The starting design was a 65-residue minibinder, modelled with its strands resting against loops and a short helical stretch of a peptidase A4-like protein from Nocardiaceae. Every structure and binding effect described here came from computation rather than experiment.

Target: MSSRALRRAGAATIAAAGMLTGLAVGTGTAAADTVEVPMDRCWGVSPYILDQPYAPARLFSWQTEPGRTQLQMPDVASLWFFTGGYQTDVKLDWHNVDTGERGTLYDTATVSNPGNDVVTFDLNSGPGAVEFTVSAVNSLPLWSIPTTSCGGVVDVA

Starting binder: EKVYEVEVLGYTFYVRIEEAYREGDTLIVDFDARPPDGDWMSLVSFFDNVVPDLSEEEIIELLIQ

The binder's Val8, Leu9, Tyr11, Phe13, Val15, Phe31, Ala33 and Met41 covered a greasy target patch built around Leu50, Leu79, Trp80, Phe81 and Phe82. Elsewhere, binder Phe46 met target Trp43, while binder Glu18 and Asp32 formed salt bridges with target Arg4. This design was the first template, meaning the best design so far, on which each round built.

## Round 1

The Glu19→His + Met41→Asn variant was predicted to perform far worse than the template. Glu19 had touched target Ser2, and Met41 had lain against target Ala77, Ser78, Leu79 and Phe81. No reliable binding mode emerged. Short, polar asparagine probably suited that largely nonpolar surface poorly, though either replacement could have contributed.

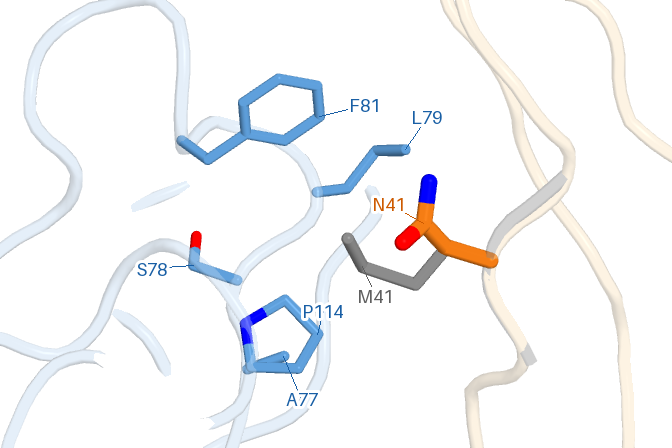
Met41→Asn on the earlier pose near target Leu79 and Phe81, with the old side chain gray, the new one orange and target residues blue. In every panel, a dashed line is a polar contact in that particular model; a bond that most other predictions lack is treated as absent in the text.

## Round 2

With Tyr11→Phe + Phe13→Val present, the binder's modelled hold loosened sharply, and its placement became uncertain. Both original rings had contacted target Trp80 and Phe82, with Phe13 also reaching Leu50 and Leu79. Losing a whole ring at position 13 seemed likelier to matter than losing a hydroxyl at 11.

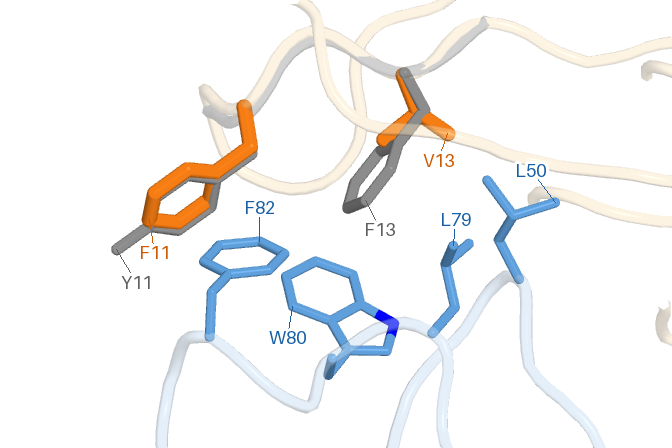
Tyr11→Phe + Phe13→Val on the earlier pose, with target Leu50, Leu79, Trp80 and Phe82.

## Round 3

The prediction was that Tyr11→Lys + Glu23→Val greatly weakened binding. Glu23 had made no consistent contact, so suspicion fell on trading Tyr11's flat ring for a flexible, charged chain beside target Trp80 and Phe82. The variant could not be placed reliably.

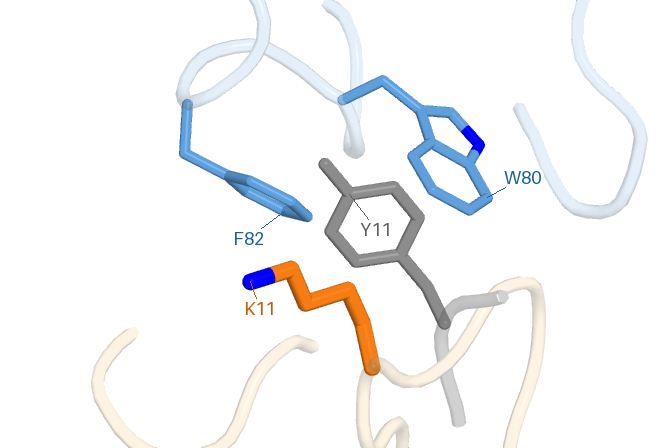
Tyr11→Lys beside target Trp80 and Phe82.

## Round 4

Introducing Leu9→Glu + Met41→Lys lowered computed binding steeply and left no convincing complex. Leu9 had leaned on target Trp80, and Met41 on the neighbouring stretch around Leu79. Both replacements put charge against hydrophobic surface, where shedding water was probably costly.

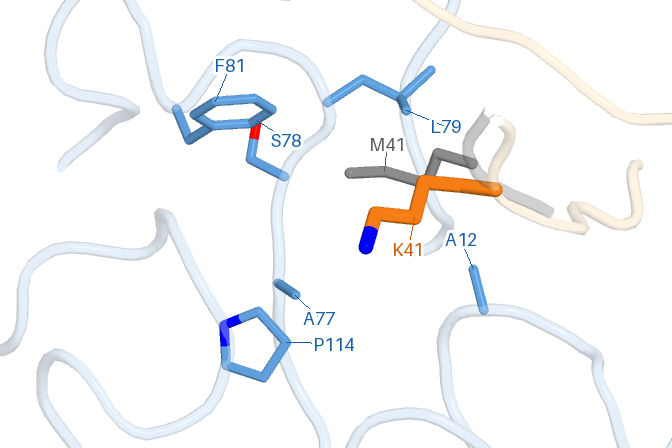
Met41→Lys near target Ala77, Ser78, Leu79 and Phe81.

## Round 5

With Asp32→Gln + Ile64→Phe included, the binder was expected to underperform the template badly. Neutral glutamine could not keep Asp32's salt bridge to target Arg4, and phenylalanine added bulk where Ile64 had only grazed target Ile49 and Leu50. Without a trustworthy structure, either explanation remained possible.

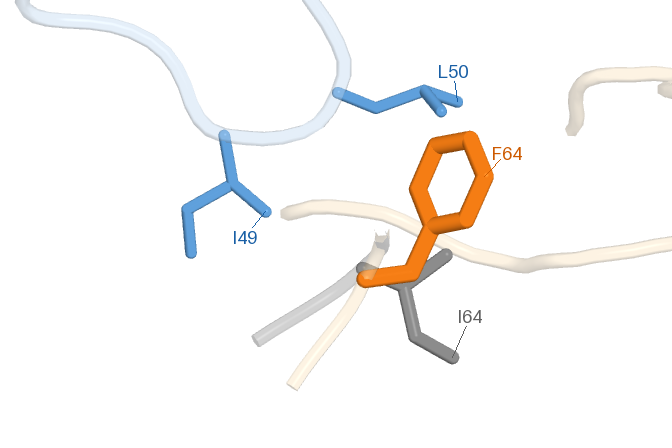
Ile64→Phe on the earlier pose, beside target Ile49 and Leu50.

## Round 6

Against the target, the Asp30→Gly + Trp40→Phe variant was predicted to perform far better than the template. Glycine gave up Asp30's hydrogen bond to target Ser2 and its contact with Arg4, while neither ring at position 40 steadily touched the target. Binder Glu18 also lost its salt bridge to Arg4, and Met41 its contact with target Ser78. These losses did not explain the gain. Both replacements were carried forward in the new template.

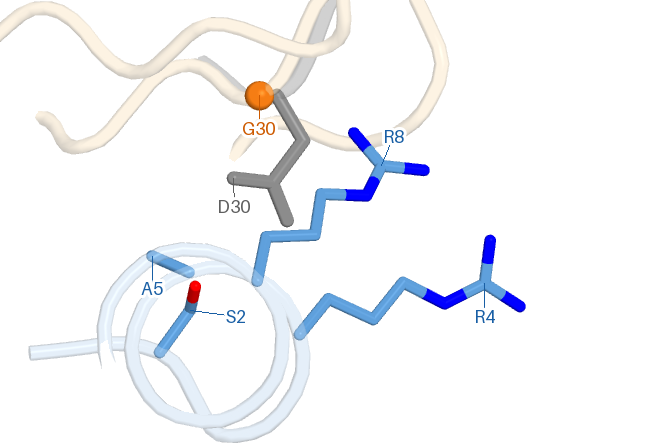
Asp30→Gly near target Ser2, Arg4, Ala5 and Arg8.

## Round 7

Once Phe13→Leu + Glu23→Gln were present, the predicted hold loosened greatly, with no dependable pose. Glu23 had merely brushed target Met1, whereas Phe13 had nestled among target Leu50, Leu79, Trp80 and Phe82. Leucine kept the greasiness but perhaps lacked the broad face that this spot needed.

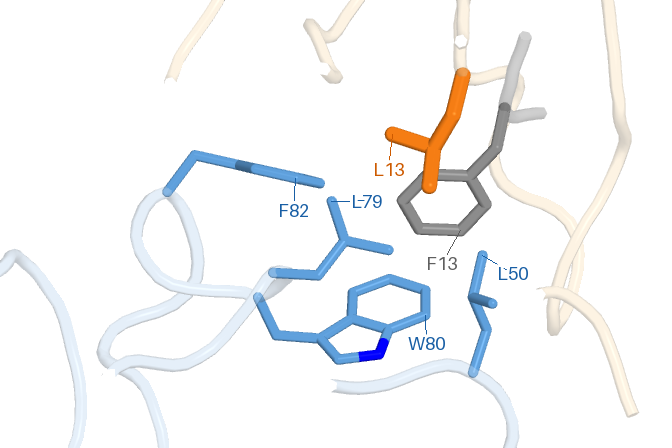
Phe13→Leu among target Leu50, Leu79, Trp80 and Phe82.

## Round 8

The calculation suggested that Phe31→Tyr + Ala33→Glu weakened binding severely. Phe31 had rested on target Leu50, and Ala33 on target Leu79. The new arrangement was unresolved, but a hydroxyl and a carboxylate plausibly made poor neighbours for those leucines.

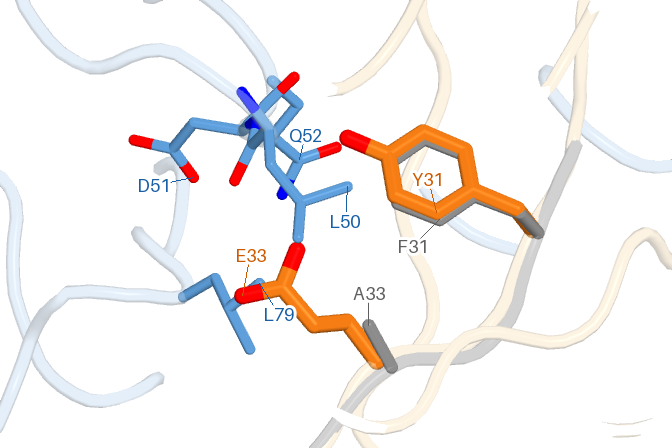
Phe31→Tyr + Ala33→Glu on the earlier pose, near target Leu50, Asp51, Gln52 and Leu79.

## Round 9

Introducing Leu9→Met + Phe13→Leu cut predicted binding sharply and left the binder's position in doubt. Methionine was a fairly mild substitute for Leu9 beside target Trp80. Leucine at 13 had now accompanied a large loss with different partners, which pointed toward the missing ring.

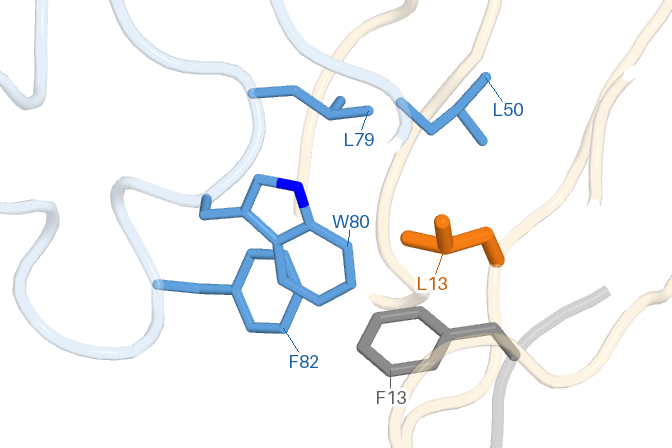
Phe13→Leu with target Leu50, Leu79, Trp80 and Phe82.

## Round 10

Carrying Phe46→Leu + Leu63→Pro, the binder was expected to fall far short of the template. Phe46 had touched target Met1, Trp43 and Pro53, and Leu63 had shared a backbone hydrogen bond with target Leu50. No credible pose remained. Proline, which lacks a backbone NH, may have distorted the binder's helix and disrupted that bond.

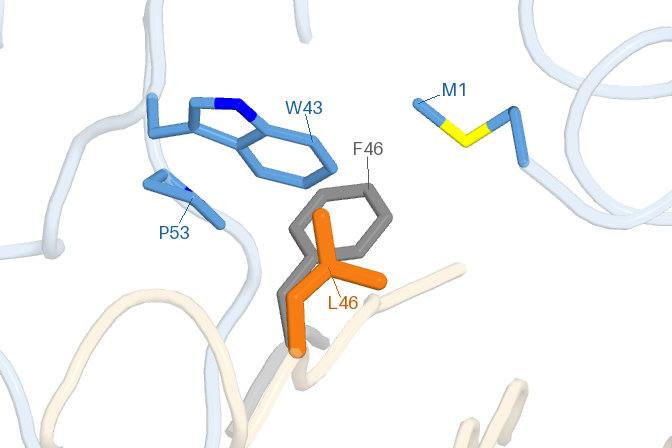
Phe46→Leu on the earlier pose, near target Met1, Trp43 and Pro53.

## Round 11

The Leu9→Gln + Val44→Glu variant performed on par with the template in the prediction. The binder shifted, yet Gln9 still met target Trp80, and Glu44 kept valine's backbone hydrogen bond to target Gln52. Loop position 9 apparently tolerated a neutral polar residue. The template stayed unchanged.

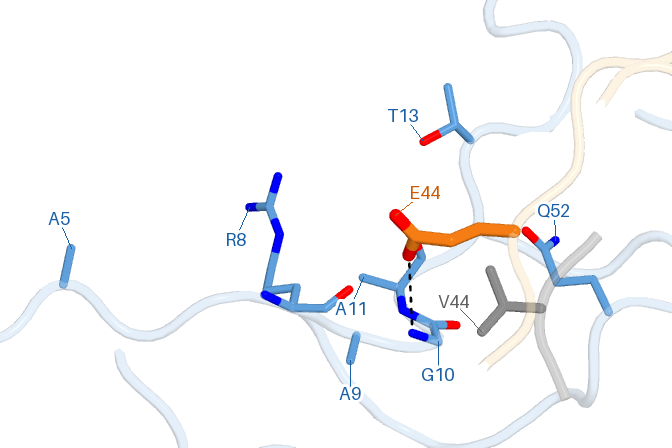
Val44→Glu with target Ala5, Arg8 and Gln52.

## Round 12

With Phe13→Gly + Val44→Ala present, the computed grip slackened drastically, and no clear binding mode survived. Alanine could in principle have kept Val44's backbone bond to target Gln52. Glycine was the likelier cause, since it removed the ring facing the hydrophobic patch and tends to destabilize strands.

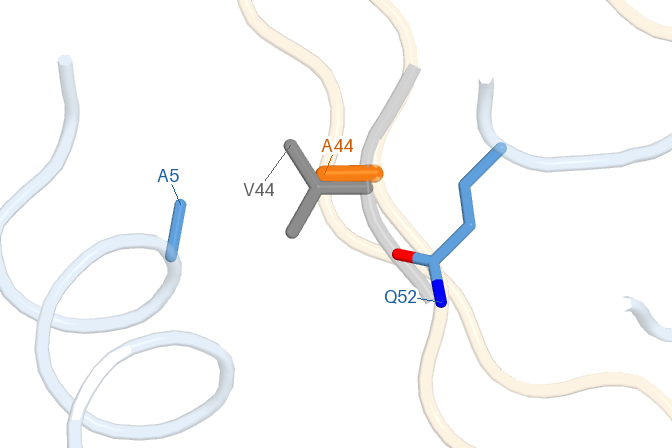
Val44→Ala on the earlier pose, near target Ala5 and Gln52.

## Round 13

The forecast for Ile17→Val + Phe31→Tyr was much weaker binding, without a settled pose. Ile17 had no regular target partner, while Phe31 had contacted target Leu50. As in round 8, tyrosine's hydroxyl may have been unwelcome there, although trimming Ile17 could also have disturbed the binder's fold.

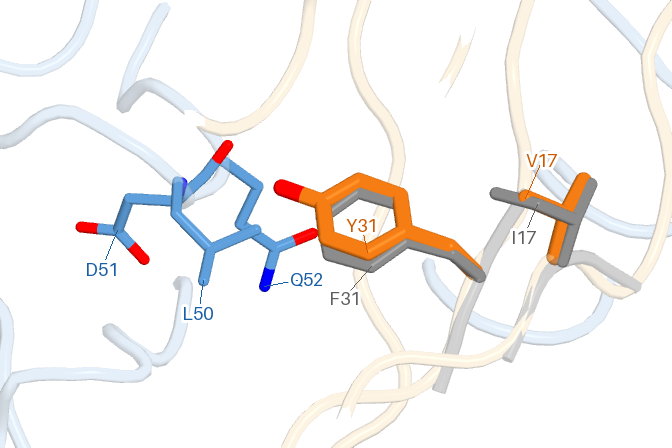
Ile17→Val + Phe31→Tyr on the earlier pose, with target Leu50, Asp51 and Gln52.

## Round 14

Introducing Glu19→Ala + Phe46→Leu lowered modelled binding. Position 19 made no lasting contact before or after. Leu46 still reached target Trp43 and Pro53 but lost Met1, suggesting that it covered this surface less well. The milder decline than in round 10 was consistent with proline having done additional harm there.

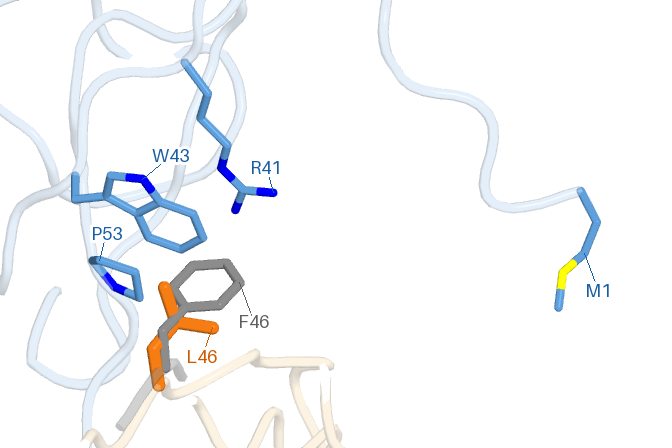
Phe46→Leu beside target Met1, Arg41, Trp43 and Pro53.

## Round 15

With Phe31→Trp + Leu63→Met included, the binder was predicted to track the template closely. In a shifted pose, Trp31 kept target Leu50 and added Asp51 and Leu79. Met63 retained the backbone bond to Leu50 and now pressed against it, as did binder Val6. The extra contacts brought no clear advantage, and the template was kept.

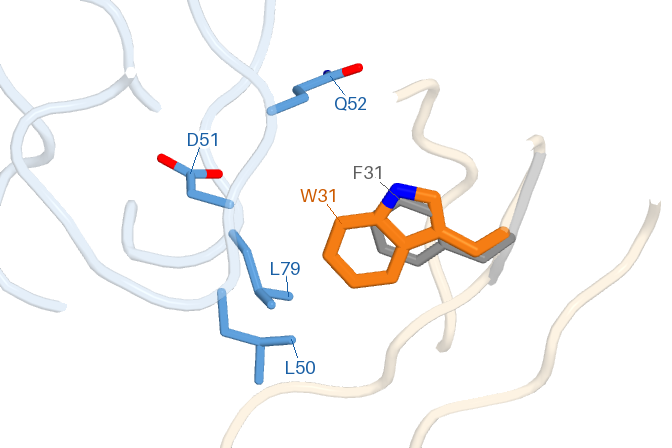
Phe31→Trp, with the old binder laid onto the new pose, near target Leu50, Asp51, Gln52 and Leu79.

## Round 16

The Val3→Ile + Val44→Glu variant was predicted to perform better than the template. Neither residue at position 3 engaged the target consistently. Glu44 kept the backbone bond to target Gln52 and gained a salt bridge with target Arg41, which binder Phe46 now also touched. That bridge plausibly helped, but Glu44 had brought neither bridge nor gain in round 11, so any benefit seemed to depend on the pose or the accompanying replacement. Both replacements were kept.

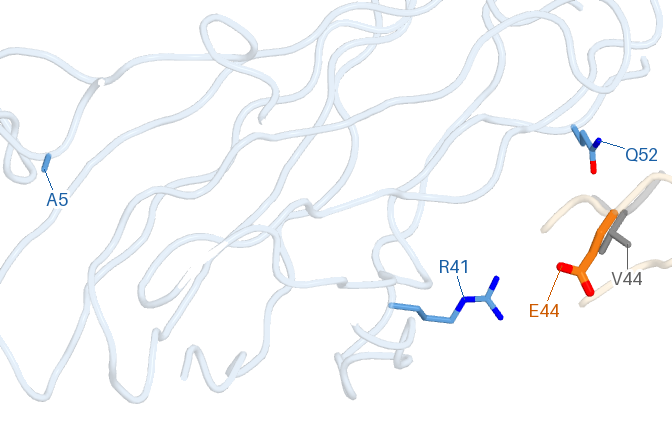
Val44→Glu with target Ala5, Arg41 and Gln52.

## What the predictions favored

The best design combined Val3→Ile + Asp30→Gly + Trp40→Phe + Val44→Glu. Its interface was confidently modelled, and its predicted binding far exceeded that of the start.

Final binder: EKIYEVEVLGYTFYVRIEEAYREGDTLIVGFDARPPDGDFMSLESFFDNVVPDLSEEEIIELLIQ

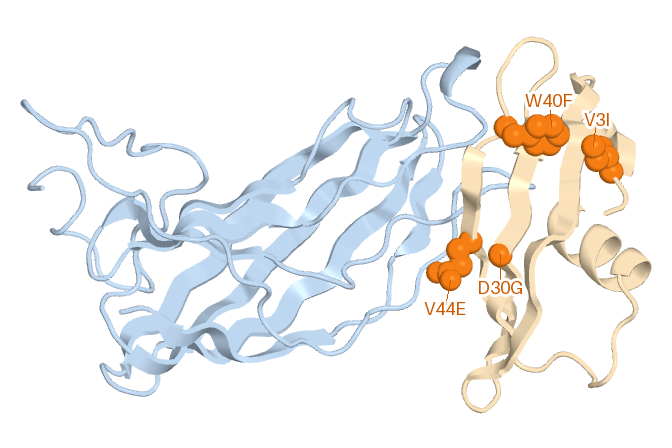
The final complex, with the target pale blue, the binder pale orange and side chains that differ from the start as orange spheres.

The predictions favored a hydrophobic face over target Leu50 and Leu79 through Phe82. On the binder, that meant aromatic rings at 11 and 13, methionine at 41, small alanine at 33, and phenylalanine or tryptophan at 31, supported by Val8, Val15 and Leu43. Around that core, they favored Phe46 against target Trp43 and Pro53, a helix-compatible residue at 63, and a glutamate at 44 able to reach target Arg41. Gly30 and Phe40 were favored together, for reasons the contacts did not reveal.

Because replacements came in pairs, the things to avoid remained inferences: shrinking the binder's Phe13 or Phe46, tyrosine at 31, proline at 63, a polar residue at 41, and charge at 9, 11 or 33, where the binder faced the target's greasy patch.